# Mutating a minibinder against a bacterial TfoX C-terminal domain

This site on a bacterial TfoX C-terminal domain-containing protein mixed exposed aromatic and aliphatic side chains with charged ones and open stretches of backbone. A binder had to cover the greasy parts while providing partners for the polar groups beside them.

Target sequence: MKQNRKLIELRNIGKKIAVRLNEVGIFSENELRVIGPAEAHRMIKKKYANEVLPVCYYLYSFEGALKDKHWNEIDENRKRELRNQIS

Starting binder, 77 residues: MRLSRAEIKRIIRRLREAVAELEGYDLYSLSPAERRRYEKAESALFAAHSALRQALPELSDLGPDAFEDALKDFERQ

In silico complex, binder last:
């Protein structure tokens, strides 16, 4: 675990999403990697149950952040795997 | 060949409708029929997003937060 970037330095992660990650106890790249994209999404959805939280805006953004990929460019097989993890 | 401002706003509306539909599903208890509808709505969202990236190249590399902010700015003008 050599390069532990701040959340806002990660691709796809801006101020609003970083704040929501902070609110569930995730403050860095390494913490997000340990928790994983699916569990991070689940934790935020649980806290924000009454809000619209698009899978593609959160789940795929977390995956892309850890893989340095734009959230619209996650391959279809991987997207399917990720969705299965949160169902 | 450039899309008009009205055409772009129509695509934004379709994207927002797809987002709203996706969040109407309980991902933890989808029936097979609901899963198919969910996947169709997600595909529609990605199509609208791709069209907006083409029409407004400044949106191409934005994460969702910045993307939504840029759409709001476009709609205001």
């Amino acid at each position: 675990m050599k390069q532990n970037r701040k959340l806002i330095e990660l691709r796809n992660i801006g101020k609003k999403i970083a704040v929501r990650l902070n609110e569930v106890g995730i403050f860095s790249e390494n913490e997000l990697r340990v928790i994983g994209p699916a569990e991070a999404h689940r934790m935020i959805k649980k806290k924000y149950a009454n809000e619209v939280l698009p899978v593609c805006y959160y789940l795929y953004s977390f995956e892309g952040a850890l893989k340095d990929k734009h959230w619209n460019e996650i391959d279809e097989n991987r997207k399917r795997e990720l969705r299965n993890q949160i169902s | 060949m450039r899309l008009s401002r009205a055409e772009i706003k129509r695509i934004i509306r379709r994207l927002r409708e797809a987002v709203a539909e996706l969040e109407g599903y309980d991902l933890y208890s989808l029936s097979p029929a609901e899963r198919r509808r969910y996947e169709k709505a997600e595909s529609a969202l990605f199509a609208a997003h791709s069209a907006l990236r083409q029409a407004l190249p400044e949106l191409s590399d934005l994460g969702p937060d910045a993307f939504e902010d840029a759409l709001k700015d476009f709609e205001r003008q």

All structures and binding outcomes here were predicted in silico from a model of the interface, and none was measured. Each candidate was made from, and compared with, the best design so far, called the working design.

## Y28H and L59M

With Y28H and L59M, predicted affinity increased, and this candidate became the working design. Binder Y28, in a loop, had rested against target I86. Histidine instead hydrogen-bonded to the I86 backbone and touched target S87. Position 59, also in a loop, had no persistent target contact before or after. The new hydrogen bond was a plausible cause, but neither mutation was tested alone.

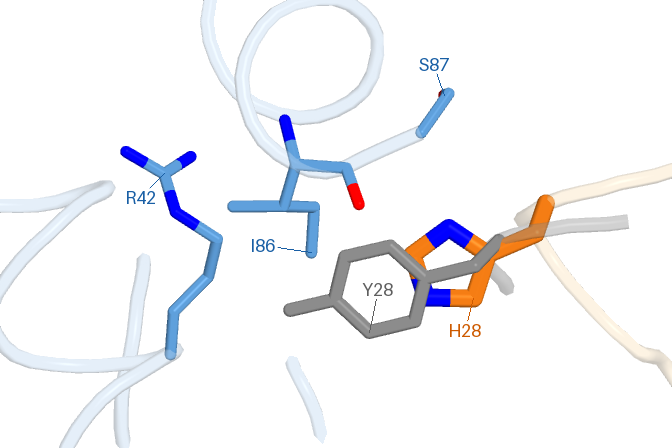
Y28H near target R42, I86 and S87, with the old side chain gray, the new one orange and target residues blue. Only one of the repeated predictions is pictured each time, with dashes for its possible hydrogen bonds; the description keeps to bonds found in a majority of the models.

## Y38F and F67M

The model rated Y38F with F67M far less likely to bind. Y38 in binder helix 2 had lain against target R83, while F67 in helix 3 only grazed target Y57 and W71. The pair removed a hydroxyl and an aromatic ring. The candidate could not be placed reliably, and either loss might have been responsible.

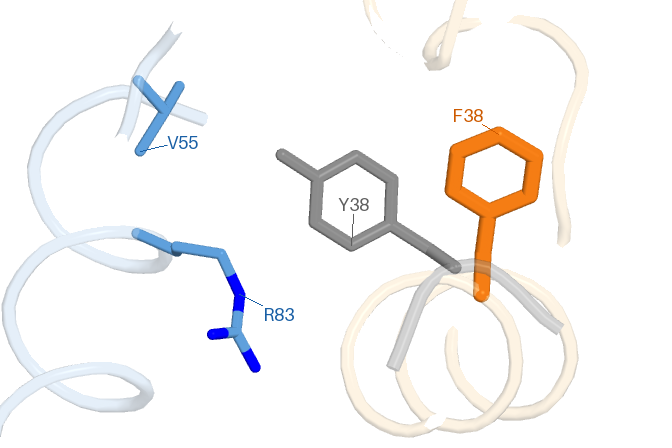
Y38F, overlaid on the working design's pose, near target V55 and R83.

## F46Y

F46Y was predicted to be very harmful. F46, in binder helix 2, had nestled among target C56, Y60, W71 and N72. Tyrosine added only a hydroxyl, yet no dependable binding mode emerged. The patch may have lacked room or a partner for that polar tip.

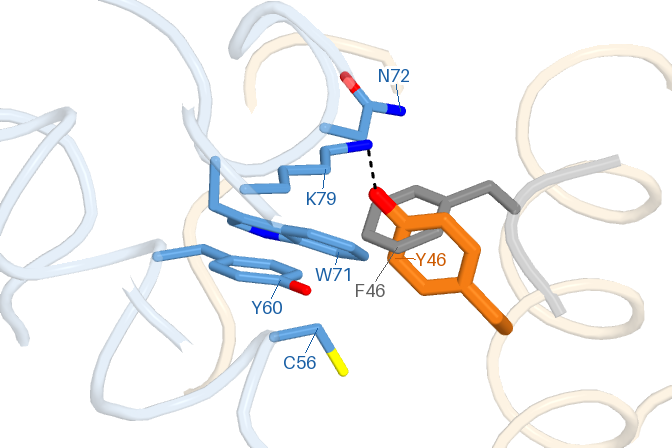
F46Y among target C56, Y60, W71, N72 and K79.

## D61T

Predicted affinity fell sharply with D61T. Binder D61, in the loop before helix 3, had formed a salt bridge with target R11, which neutral threonine could not replace. The modelled complex became uncertain, possibly through the lost charge or an altered loop shape.

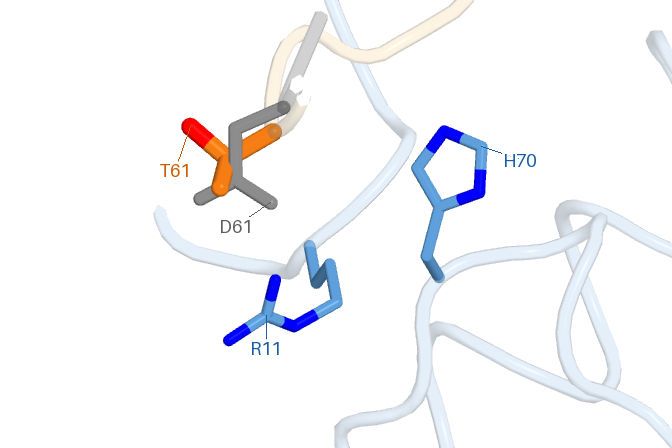
D61T near target R11 and H70.

## D61L and L62V

Together, D61L and L62V made binding much less likely in the model. Leucine again removed the charge facing target R11. Binder L62 had hydrogen-bonded through its backbone to target H70 and W71, and beta-branched valine might have disturbed that geometry. No trustworthy arrangement emerged, and the two effects could not be separated.

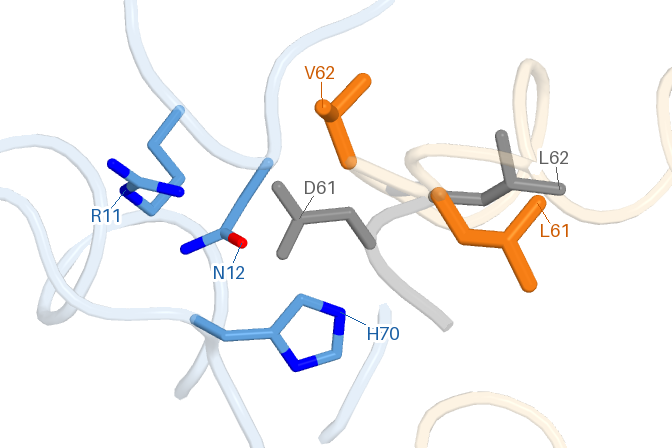
D61L and L62V near target R11, N12 and H70.

## H49M and S50L

H49M with S50L brought a large drop in predicted affinity. Both helix 2 residues had hydrogen-bonded to target N72, and H49 also leaned on target W71. The hydrophobic replacements could not offer the same bonds, which may explain why the model found no convincing fit.

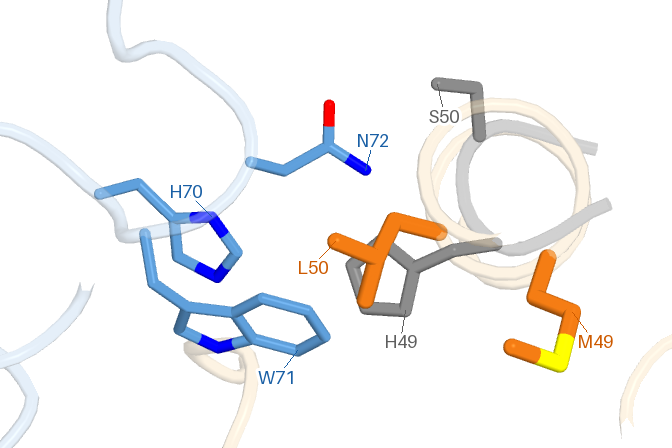
H49M and S50L, overlaid on the working design's pose, near target H70, W71 and N72.

## L27P and F46A

L27P combined with F46A was predicted to be severely harmful. Loop residue L27 had contacted target I86, whereas proline only brushed target K45, A49 and N50. At position 46, alanine kept just the contact with target W71.

The binder shifted. Its Y38 and E39 lost target R83, and its H28 moved from target S87 to target A49. New contacts, from binder E42 to the target V55 backbone and from binder L45 to target Y57, apparently did not compensate.

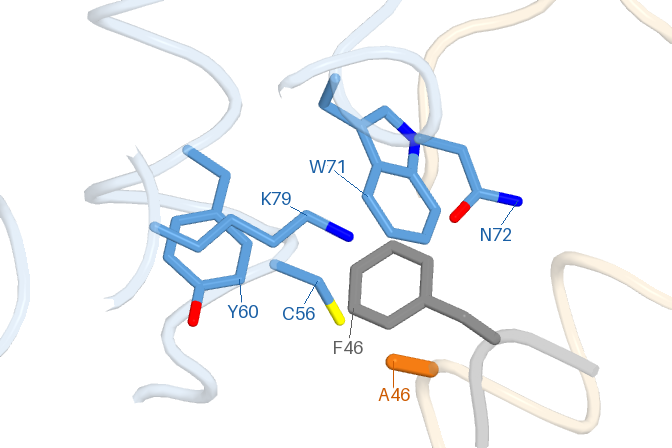
F46A, from the double mutant, among target C56, Y60, W71, N72 and K79.

## F46H

By the model, F46H was far less likely to bind, and its position on the target was unresolved. Histidine kept a flat ring, but a smaller, more polar one, probably a poor match for target C56, Y60 and W71.

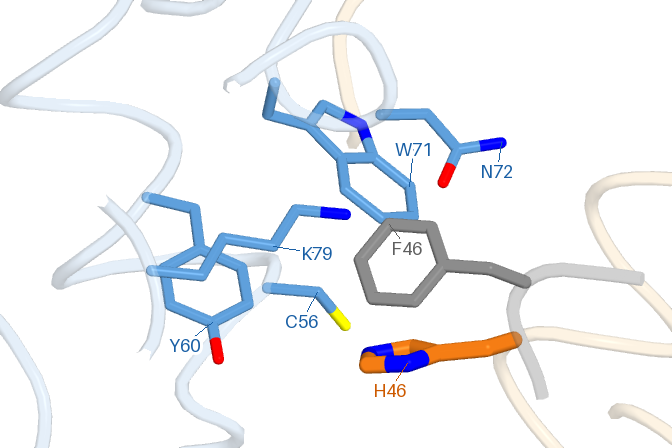
F46H among target C56, Y60, W71, N72 and K79.

## Y38L

Y38L lowered predicted affinity steeply and left no reliable complex. Tyrosine had offered target R83 a flat face and a polar hydroxyl, and leucine had neither. This showed that position 38 was sensitive on its own, though not which feature mattered.

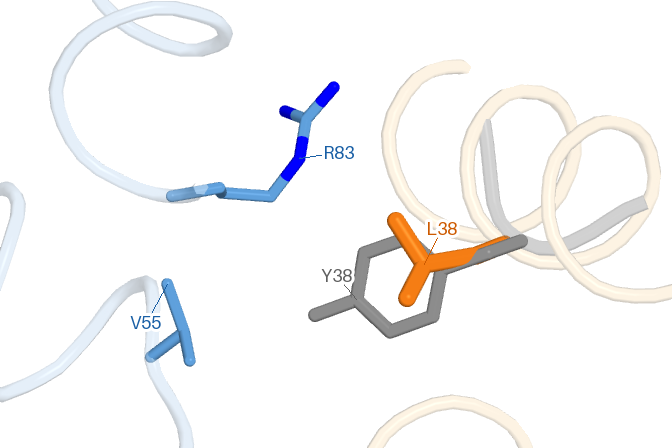
Y38L, overlaid on the working design's pose, near target V55 and R83.

## E42A and F46L

The pair E42A and F46L was predicted to do great harm. E42, in binder helix 2, had hydrogen-bonded to target Y60 and formed a salt bridge with target R83, despite lying near the negative target E76. Alanine removed that carboxylate while leucine removed the neighboring ring. The model could not settle on a placement, and the blame could not be divided.

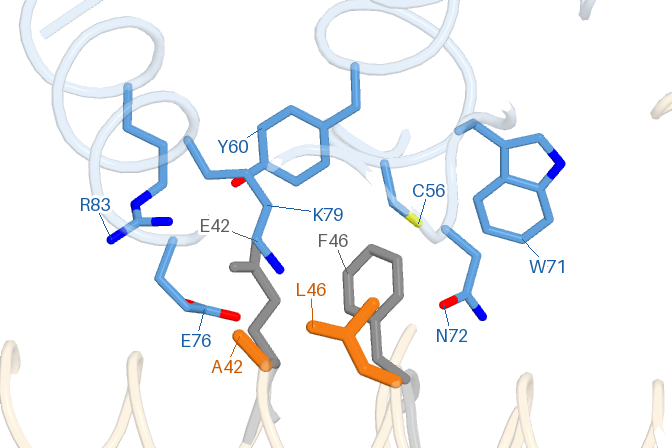
E42A and F46L, overlaid on the working design's pose, near target Y60, W71, E76 and R83.

## F46L

F46L alone also caused a large decrease in predicted affinity, with no credible docking arrangement. Leucine was hydrophobic but probably could not reproduce the ring's broad contact with the target. Since this mutation was so damaging by itself, the preceding pair revealed little about E42.

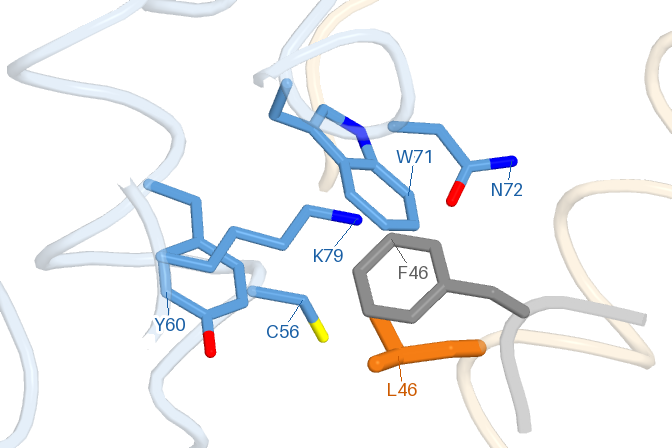
F46L among target C56, Y60, W71, N72 and K79.

## E23S

E23S was more likely to bind, by the model, and joined the working design. Position 23, in binder helix 1, touched target V52 both before and after, so the contacts did not explain the gain. A small neutral residue may have cost less to desolvate beside valine than glutamate did.

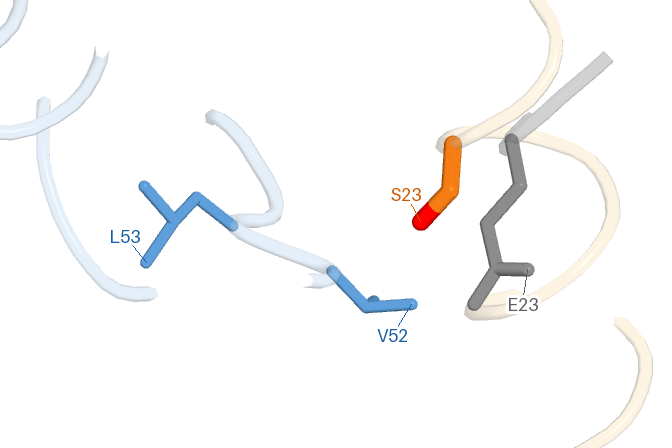
E23S near target V52 and L53.

## F46M

Predicted affinity dropped heavily with F46M. Methionine still reached target C56, W71 and N72, and its backbone hydrogen-bonded to N72, but it lost target Y60. Binder S60 also lost its backbone bond to target H70, and binder R53 came near the like-charged target R11. The flexible chain seemed unable to hold the interface as the ring had.

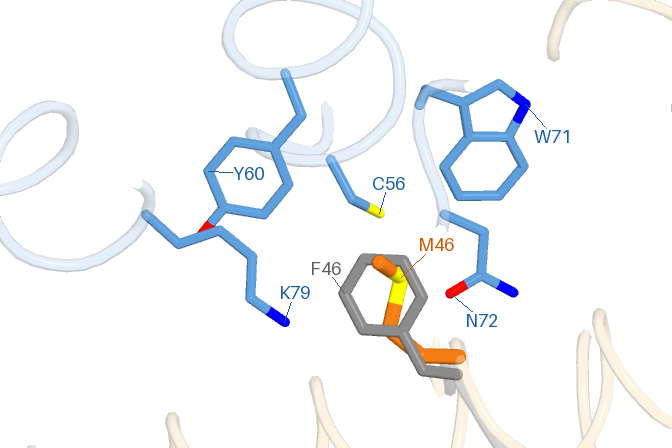
F46M among target C56, Y60, W71, N72 and K79.

## L15Y

L15Y was predicted to be helpful and was carried forward. Leucine in binder helix 1 had scarcely reached target Y57. The longer tyrosine lay against it and formed a hydrogen bond, so the gain probably came from turning a marginal contact into a close, partly polar one.

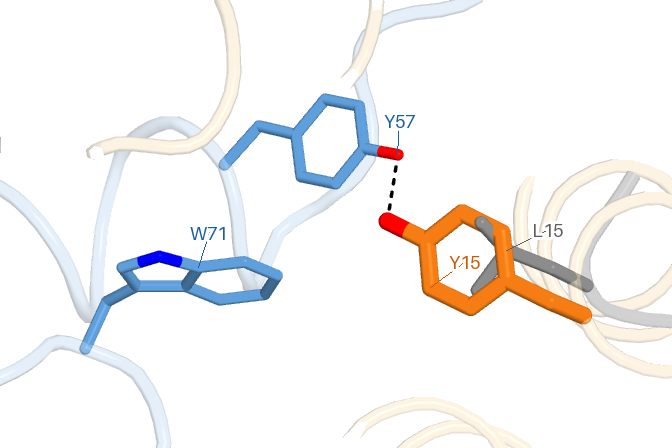
L15Y near target Y57 and W71.

## H49R and G63D

H49R with G63D was far less likely to bind in the model, which gave no firm placement. Arginine replaced the compact ring that had met target W71 and N72. Aspartate put a charged side chain at a loop glycine that had lightly touched target N12 and W71. Either could have disrupted the fit.

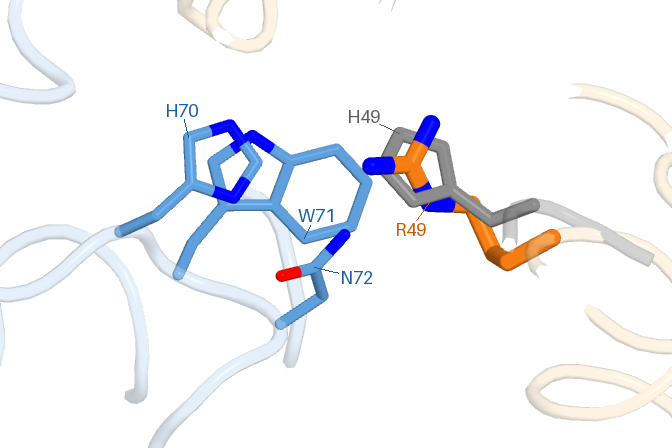
H49R, from the double mutant, near target H70, W71 and N72.

## G63I

For G63I, predicted affinity decreased greatly and the binding mode became uncertain. Glycine had made little contact, but it sat between L62 and P64, which both engaged the target. Its small size or backbone freedom may have been needed for the turn into helix 3.

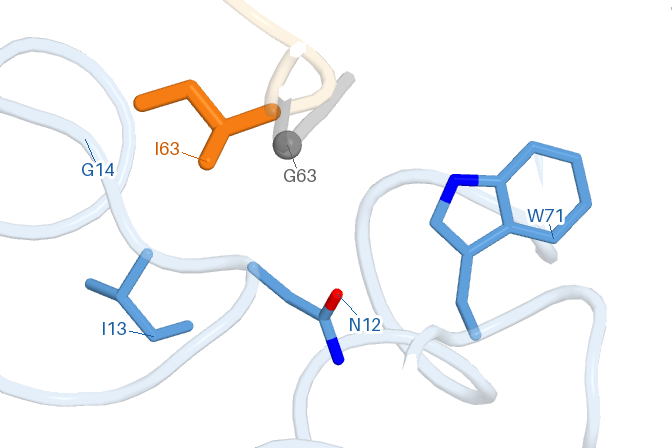
G63I near target N12, I13, G14 and W71.

## F46A

On its own, F46A was predicted to be highly harmful. The ring's packing vanished, leaving only a backbone hydrogen bond to target N72. Binder S60 and L62 lost backbone bonds to target H70 and W71, respectively. Binder D61 regained its salt bridge to target R11, and binder E42 moved away from target E76, but neither apparently made up for the emptied patch.

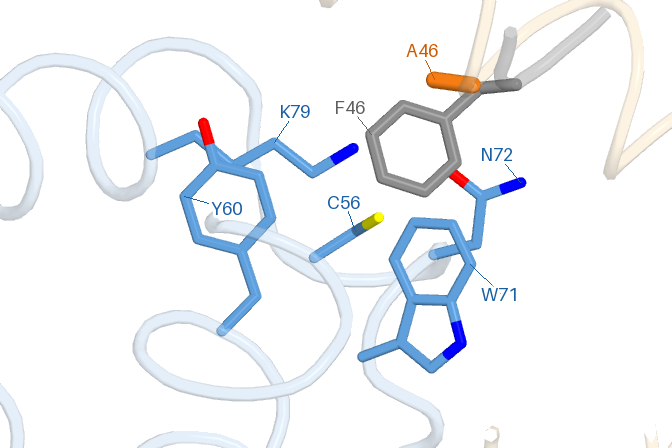
F46A among target C56, Y60, W71, N72 and K79.

## L62I

L62I decreased predicted affinity. The loop's backbone bonds to target H70 and W71 survived, and the bridge from binder D61 to target R11 reappeared, so the contacts did not account for the loss. Beta branching, shared with the earlier valine, may have strained the loop.

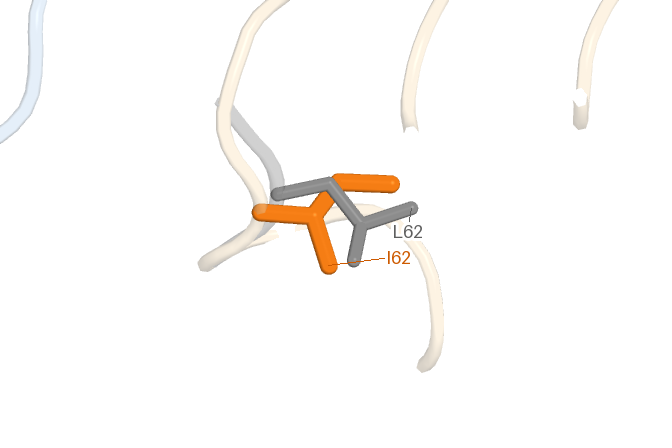
L62I, with no target residue close enough to be drawn.

## What the predictions favored

The best design carried L15Y, E23S, Y28H and L59M. It was predicted to be far more likely to bind than the start, with a confidently modelled interface.

Final binder: MRLSRAEIKRIIRRYREAVAELSGYDLHSLSPAERRRYEKAESALFAAHSALRQALPEMSDLGPDAFEDALKDFERQ

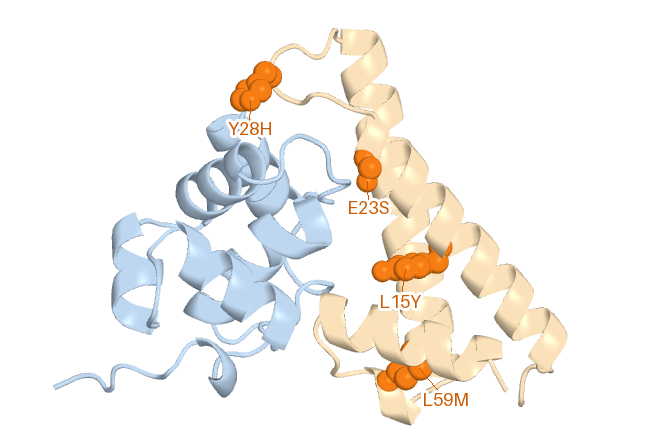
The final complex, with the target pale blue, the binder pale orange and the mutated side chains as orange spheres.

The predictions favored phenylalanine at binder position 46, against target C56, Y60, W71 and N72. Smaller, more flexible and more polar replacements all fared much worse. They also favored keeping Y38 against target R83 and the polar H49 and S50 at target N72, although those last two were only changed in pairs.

The loop did best with D61, L62 and G63, even though the D61 salt bridge came and went. Binder E39 and E42 supplied acids for target R83, while P64, D65 and E68 covered the region around target I17 and Y57. None of these five was tested alone.

The predicted gains came around this core: tyrosine at 15 to reach target Y57, small neutral serine at 23 beside target V52, and histidine at 28, introduced with M59, to meet the target I86 backbone. The model argued against replacing the central ring, making the N72 partners hydrophobic, or putting beta-branched residues at positions 61 to 63.